# Redesigning a nanobody against an acyl carrier protein

The target is an acyl carrier protein from Eubacteriales.

Target sequence: MNDKLLEILDGTIGKQLTVNIAKIGEKDNLFDYGLDSIGFINVVIELEKQYDIFIDEDDLDLDTFNNIEHIRKYVQQKVDEKEL

Starting nanobody, numbered sequentially along the chain: QVQLQESGGGLVQAGGSLRLSCAASERIDDDYVVGWFRQGPGKEREFAAAIALIRSRTYYADSVKGRFTISRDNDKNTVYLQMNSLKPDDTAVYYCAAIDLSNNNNLYDYIDEGYWGQGTQVTVSS

Backbone model:
């Protein structure tokens, strides 16, 4: 898979989404496509597990942590911090 | 299968506090997330707070952030929801659930299969 993040999201919440995750724009709000609060928590836990990172609870604002672009940037930032 | 029992609900004045308990019949696996959900009159069930048992990571809905605190007591197999500064809008039946994310559980199955107990009623009068 060329996109580890999309693979994780698809495996974690793909079944609850109303369309294939590949059809969702990176700035589109995932909650508009079927993501719910349990799925959101599941995504956060799986991201911490698969990337071996810590996601700060203060960063889990549903108004911003709700689309692929933000998640991708956030995860990349945390991975970069870990490698230092 | 771990059985969960909610308790601690009641009638309280606005601005007051309650502590809910979610007691498990046996130790809950660290791969679980324990969550509190609520359903107000005429509303759909909504997420309030959760704790991932590995590393004790907490998650809160925006509507309760700063007022509710979720915690656990490993020795008693209990998860607590401390609810402060209660508002009439917090009136709901509160449910707890243990969610096993290690097996890629389908969220739909949890909601539709009735993993939710009877709940505990919280009523906040104005």
């Amino acid at each position: 898979m060329n996109d580890k993040l999309l693979e994780i999201l698809d495996g974690t919440i793909g079944k609850q989404l109303t369309v294939n995750i590949a059809k969702i724009g990176e700035k589109d709000n995932l909650f508009d496509y079927g993501l719910d609060s349990i799925g959101f928590i599941n995504v956060v836990i799986e991201l911490e597990k698969q990337y071996d990172i810590f996601i700060d609870e203060d960063d889990l604002d549903l108004d911003t942590f709700n689309n692929i672009e933000h998640i991708r940037k956030y995860v990349q930032q945390k991975v970069d911090e870990k490698e230092l | 299968q771990v059985q969960l029992q909610e308790s601690g609900g009641g009638l309280v004045q606005a601005g007051g506090s309650l502590r809910l308990s979610c007691a498990a019949s046996e130790r809950i696996d660290d791969d679980y997330v324990v969550g509190w959900f609520r359903q107000g009159p005429g509303k759909e069930r909504e997420f309030a707070a959760a704790i991932a048992l590995i590393r004790s990571r907490t998650y809160y809905a925006d509507s309760v952030k700063g007022r509710f605190t979720i915690s656990r007591d490993n020795d008693k197999n209990t998860v607590y929801l401390q609810m402060n500064s209660l508002k009439p809008d917090d009136t709901a039946v509160y449910y707890c659930a243990a969610i096993d994310l290690s097996n890629n559980n389908n969220l739909y199955d949890y909601i539709d299969e009735g993993y939710w107990g009877q709940g505990t009623q919280v009523t906040v009068s104005s």

All structures and binding outcomes here are computed predictions, not assay results.

## Round 1

Problem: The starting nanobody is the first template, the design to beat. How does I99Y/L101M/L107Y, in CDR3, compare?

Solution: It is predicted to be neutral. In the template, Ile99 touches target Ile38, Leu101 touches target Asn42 and Ile45, and Leu107 touches target Asp36 and Ile38. The variant cannot be placed reliably, so its contacts are unknown. The template stays.

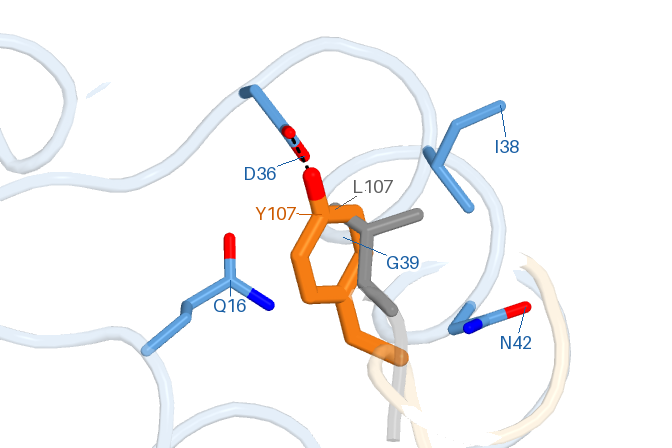
L107Y near target Asp36 and Ile38, with the old side chain gray, the new one orange and target residues blue. Each close-up shows one of several predicted models, with close polar atoms joined by dashes; some don't hold up in repeat predictions, and the text doesn't count them.

## Round 2

Problem: What follows from R57K/N106Y, in CDR2 and CDR3?

Solution: The pair ranks worse. Binder Arg57 forms a salt bridge with target Glu48, rests against Phe54 and hydrogen-bonds to the Ile55 backbone, while binder Asn106 only grazes target Lys15. Lysine keeps the charge but lacks arginine's flat, branched tip. That may matter, although the variant's pose is uncertain.

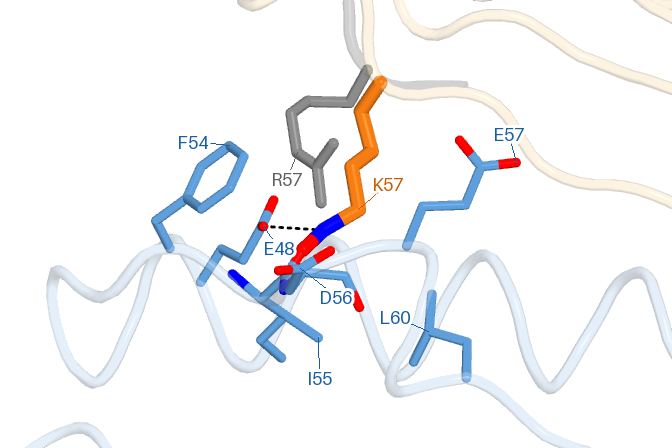
R57K beside target Glu48, Phe54 and Ile55.

## Round 3

Problem: How does R55S/R57Y/L101F fare?

Solution: It is predicted to impair binding. Binder Arg55 only skims target Asp52 and Ile53, but tyrosine cannot reproduce Arg57's salt bridge to target Glu48. Phe101 also adds bulk where leucine met target Ile45. Without a dependable pose, the cause stays open.

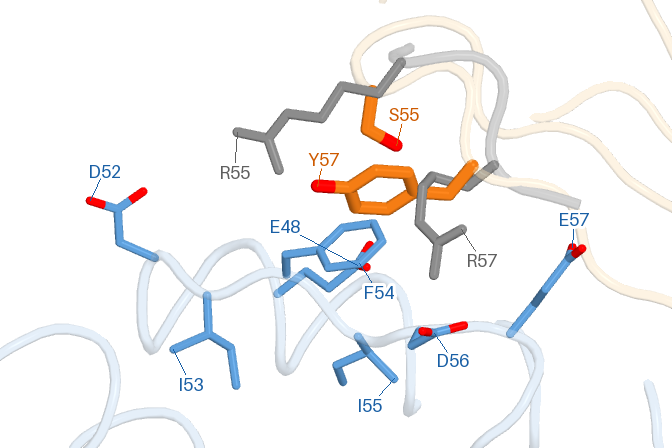
R57Y and R55S near target Glu48, Asp52 and Ile53.

## Round 4

Problem: Does moving a tyrosine from CDR2 to CDR3, through Y59N/L101Y, help?

Solution: The combination is predicted to be deleterious. Binder Tyr59 covers a hydrophobic patch of target Ile41, Val44 and Leu60, which small, polar asparagine would probably cover poorly. Tyr101 could also contribute, and no trustworthy pose settles the matter.

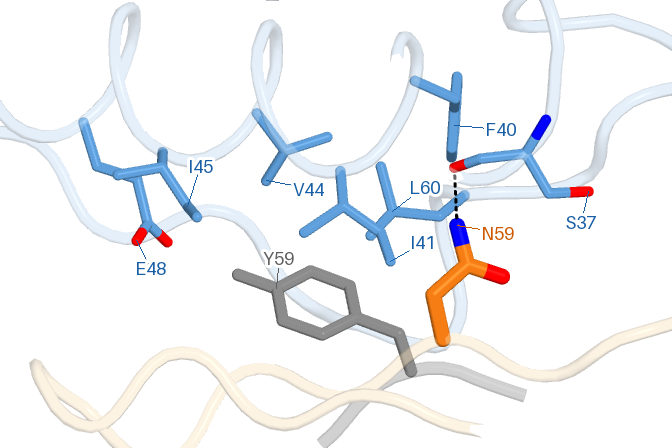
Y59N facing target Ile41, Val44 and Leu60.

## Round 5

Problem: What does A52L/R57N do in CDR2?

Solution: Predicted binding diminishes. Leucine enlarges a side chain already touching target Ile45, while short, neutral asparagine cannot replace Arg57's salt bridge to target Glu48. Either could be costly, but the variant's placement is unresolved.

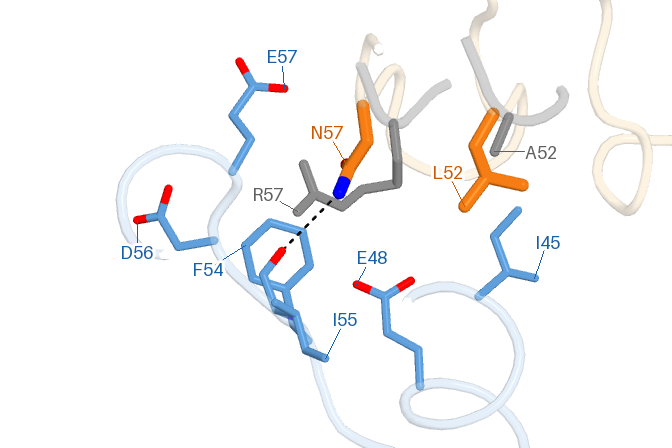
R57N and A52L near target Glu48 and Ile45.

## Round 6

Problem: What about A52Q alone?

Solution: This change is predicted to improve binding, and the variant becomes the template. Like alanine, Gln52 lies against target Ile45. The new contacts arise elsewhere: binder Arg55 forms a salt bridge with target Glu48, and binder Tyr108 hydrogen-bonds to target Gln16 and Asp36. The longer side chain may therefore act indirectly, by shifting how the loops sit.

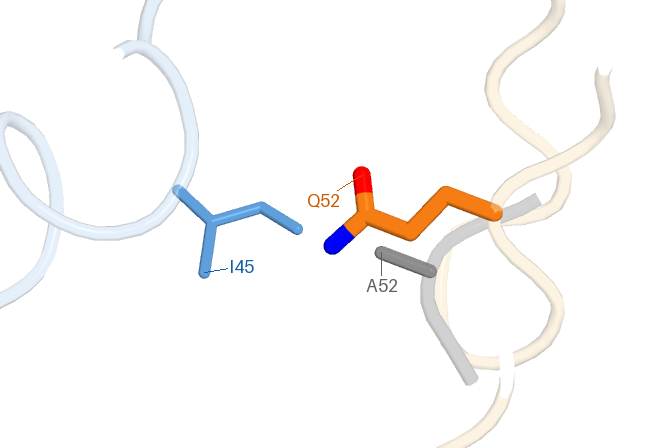
A52Q beside target Ile45.

## Round 7

Problem: How does the new template respond to R57M?

Solution: It ranks worse. Arg57 here pairs with target Glu48, hydrogen-bonds to the Ile55 backbone and touches Glu57. Methionine's uncharged side chain offers neither polar interaction, which plausibly matters in this template, though the variant has no reliable pose.

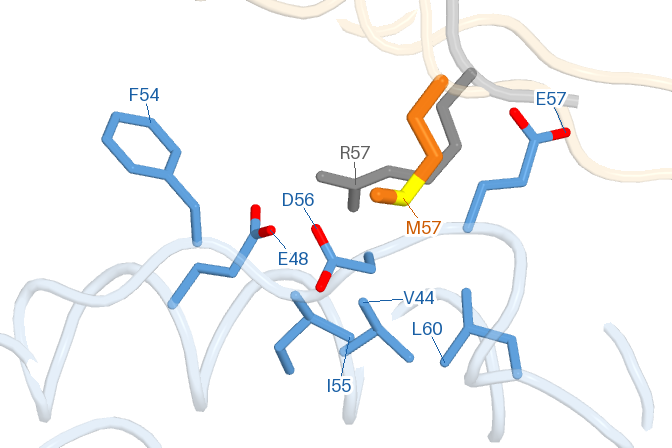
R57M near target Glu48, Ile55 and Glu57.

## Round 8

Problem: What is the effect of R55V/R57N/L107T?

Solution: It is predicted to be strongly deleterious. Both replaced arginines formed salt bridges with target Glu48, whereas Leu107 only brushed target Ile38, Gly39 and Asn42. Leaving the glutamate without a positive partner is a likely explanation, but the variant's binding geometry is uncertain.

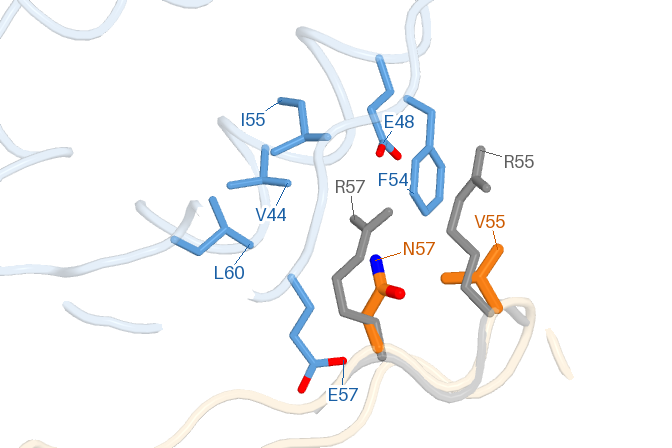
R57N and R55V near target Glu48 and Phe54, with the variant laid onto the earlier design's pose.

## Round 9

Problem: How does I28L/R57M/Y110W, spanning all three CDRs, compare?

Solution: The trio is predicted to boost binding and is carried forward. Met57 gives up arginine's polar bonds and nestles against target Ile55, Glu57 and Leu60. Trp110 reaches target Ile38, where tyrosine had no lasting contact. Position 28 stays out of the interface.

Binder Asn105 gains a hydrogen bond to target Lys49, and the binder's Leu107 backbone gains one to target Asn42. Binder Tyr108 loses its bond to target Gln16 and its packing against Asp36. Since R57M alone ranked worse, its companions evidently matter, perhaps through tryptophan's broad hydrophobic ring.

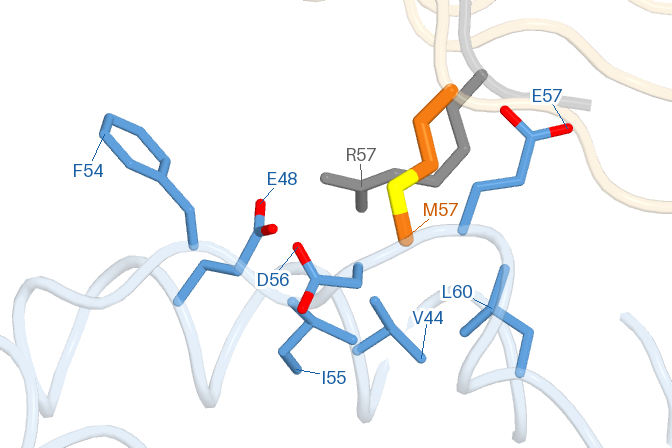
R57M beside target Ile55, Glu57 and Leu60.

## Round 10

Problem: Where does R55K/S56N/Y108Q rank?

Solution: It ranks worse than the template. Lys55 keeps the contacts with target Glu48 and Phe54 and adds a bond to the Ile55 backbone. Asn56, like serine, only grazes target Glu57. Gln108, however, loses tyrosine's packing against target Gln16, Ile38 and Gly39, along with its hydrogen bonds to Asp36 and the Gly39 backbone. The bonds from binder Asn105 and Leu107 also vanish, so CDR3 is the likelier source of the decline.

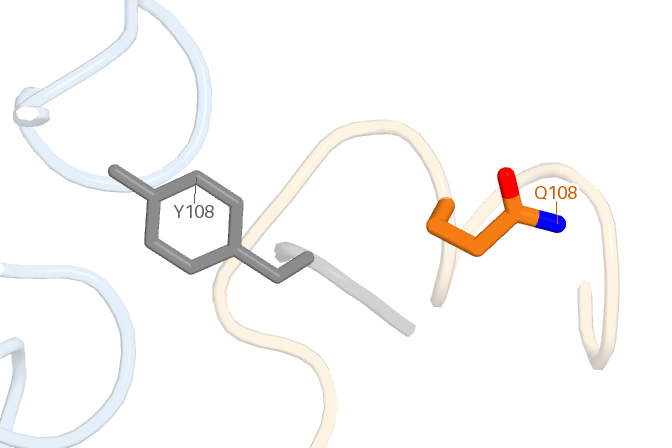
Y108Q, with the old binder laid onto the new pose and no target residue close enough to draw.

## Round 11

Problem: What happens with V33I/I54S/I111Y, one change in each CDR?

Solution: The set is predicted to be beneficial and enters the template. Position 33 trades a faint contact with target Ile45 for one with Ile41, position 54 still has no persistent partner, and Tyr111 just reaches target Ile38. Binder Tyr108 regains its packing against target Asp36. These small differences do not clearly explain the gain.

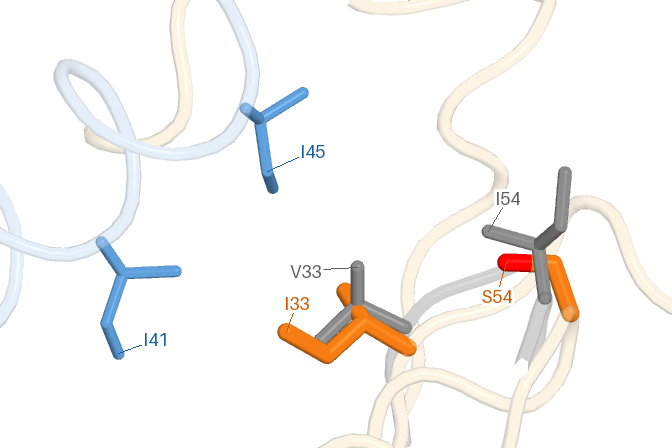
V33I and I54S, with target Ile41 and Ile45.

## Round 12

Problem: How does CDR3 respond to N106Y/Y108L/W110F?

Solution: Predicted binding falls sharply. Leu108 lies against target Ile41 and Asn42, bonding to the latter through its backbone, but abandons tyrosine's site around Asp36 and Gly39. Binder Leu107 loses target Ile41. Phe110 still meets target Ile38, and Tyr106 only skims target Asn42, Glu46 and Lys49. Hydrophobicity alone seems a poor substitute for Tyr108's ring and hydroxyl.

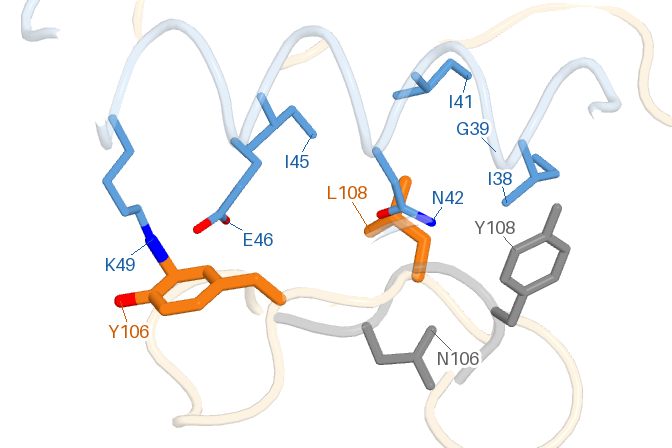
Y108L and N106Y near target Ile41, Asn42, Glu46 and Lys49.

## Round 13

Problem: What does T58I/L101F bring?

Solution: It is predicted to diminish binding. Isoleucine lacks threonine's hydroxyl, and the hydrogen bond from position 58 to target Glu57 fades to a glancing contact. Phe101 touches target Ile45 as leucine did, and binder Asn105 gains a backbone bond to target Asn42. The lost bond to Glu57 may outweigh that gain.

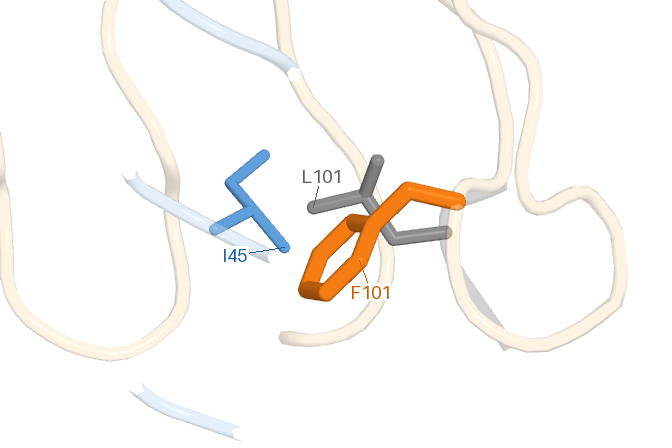
L101F beside target Ile45.

## Round 14

Problem: How does Q52S/M57R/N105Y, which restores an original arginine, perform?

Solution: It ranks far worse. Arg57 recovers its contacts with target Glu48, Phe54 and the Ile55 backbone, but methionine's contact with Leu60 goes, and binder Arg55 loses its own bond to that backbone. Ser52 no longer holds target Ile45, and Tyr105 finds no stable partner. The arginines may compete for one site, although the loss at position 52 could matter as much.

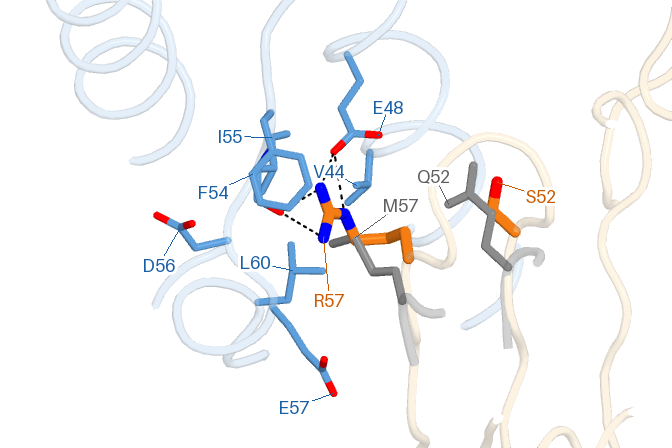
M57R and Q52S, with target Glu48, Phe54, Ile55 and Leu60.

## Round 15

Problem: What comes of N106L/Y108D?

Solution: The pair is predicted to impair binding severely. Leu106 picks up target Gly11 and Thr12, but Asp108 merely brushes target Lys15 and Asn42, forfeiting tyrosine's packing and hydrogen bonds. A short, negative side chain probably suits neither hydrophobic Ile38 nor acidic Asp36 on the target.

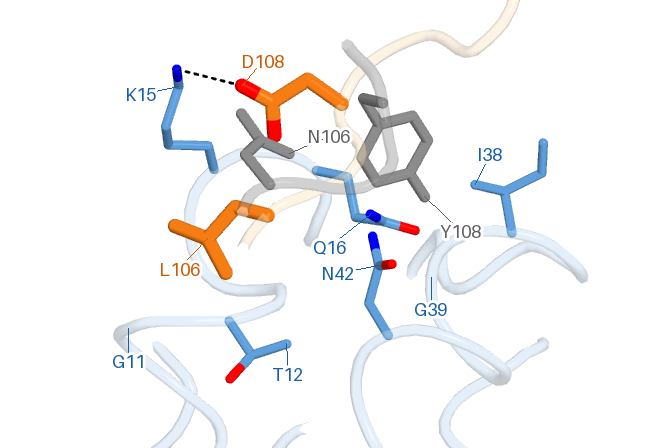
N106L and Y108D near target Gly11, Thr12, Lys15 and Asn42.

## Round 16

Problem: And how about N106S/Y108E/W110F?

Solution: This variant ranks much worse. Neither Ser106 nor Glu108 keeps a stable contact, and binder Leu107 loses target Ile41 and Asn42. Phe110 retains target Ile38, and binder Ile33 gains packing against target Ile41. Every variant lacking Tyr108 has ranked worse, which points to that residue, though it is never replaced alone.

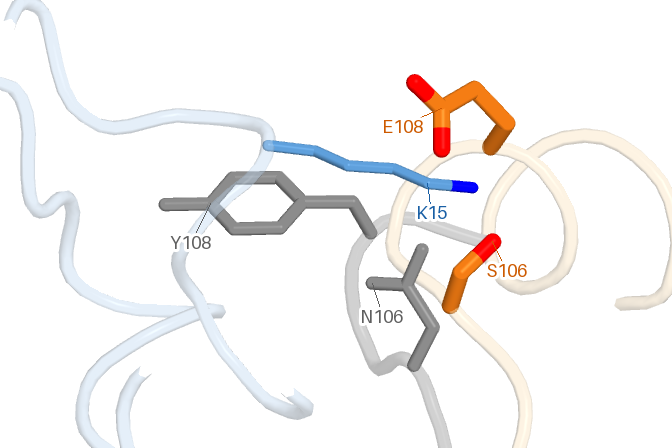
Y108E and N106S near target Lys15, with the old binder laid onto the new pose.

## Round 17

Problem: Does N105S alone make a difference?

Solution: It is predicted to be neutral, so the template keeps asparagine. In this template Asn105 only lightly touches target Asn42 and Lys49, and serine has no lasting contact. Such peripheral contacts apparently contribute little.

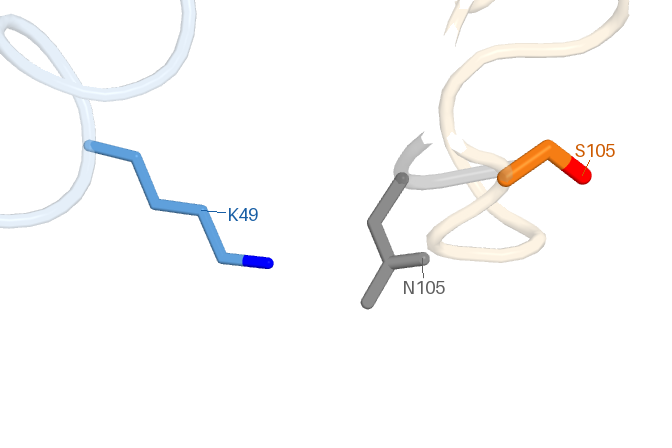
N105S near target Lys49.

## Round 18

Problem: What does S56D/T58R do in CDR2?

Solution: The pair is predicted to improve binding and is kept. Thr58 offered target Glu57 a hydrogen bond. Arg58 bonds to it through the backbone, lies alongside it and adds a salt bridge. Asp56, like serine, hardly reaches that glutamate. Charge pairing at position 58 is the likely reason, though the changes are not tested separately.

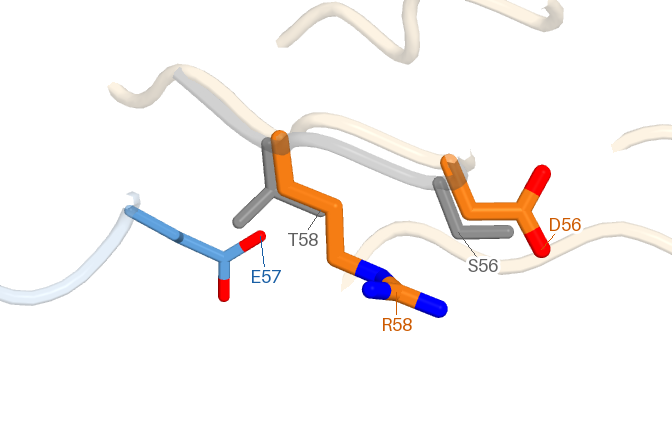
T58R and S56D beside target Glu57.

## The resulting design

The best design is that of round 18, carrying I28L/V33I/A52Q/I54S/S56D/R57M/T58R/Y110W/I111Y. It ranks far better than the start, and its interface is predicted with confidence.

Final sequence: QVQLQESGGGLVQAGGSLRLSCAASERLDDDYIVGWFRQGPGKEREFAAAIQLSRDMRYYADSVKGRFTISRDNDKNTVYLQMNSLKPDDTAVYYCAAIDLSNNNNLYDWYDEGYWGQGTQVTVSS

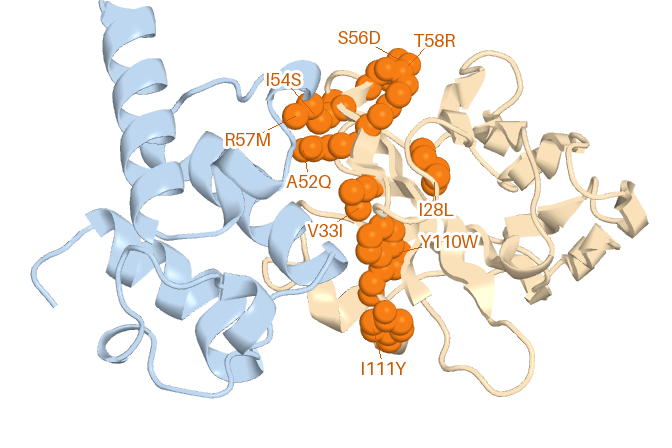
The final complex, with the target pale blue, the binder pale orange and side chains that differ from the start as orange spheres.

## What this target wants

The predictions favor broad cover of the target's hydrophobic helix face. Binder Phe37, Phe47 and Trp110 gather around target Ile38. Binder Tyr59 covers target Ile41, Val44 and Leu60, with binder Leu107 also meeting Ile41. Binder Gln52 and Leu101 lie against target Ile45.

At the edges, they favor well-placed polar partners. Binder Tyr108 combines a ring against target Ile38 and Gly39 with hydrogen bonds to Asp36 and the Gly39 backbone. Positive side chains at binder positions 55 and 58 pair with target Glu48 and Glu57, respectively, while framework Lys65 bonds to the target's Leu60 backbone. Methionine at binder position 57 fits against target Ile55 and Leu60, but is favored only in combination with other changes.

The predictions disfavor variants that replace Tyr108, shrink Tyr59 or Gln52, put a hydrophobic side chain at position 58, or leave target Glu48 without a positive partner. Because most changes come in groups, these preferences remain inferences.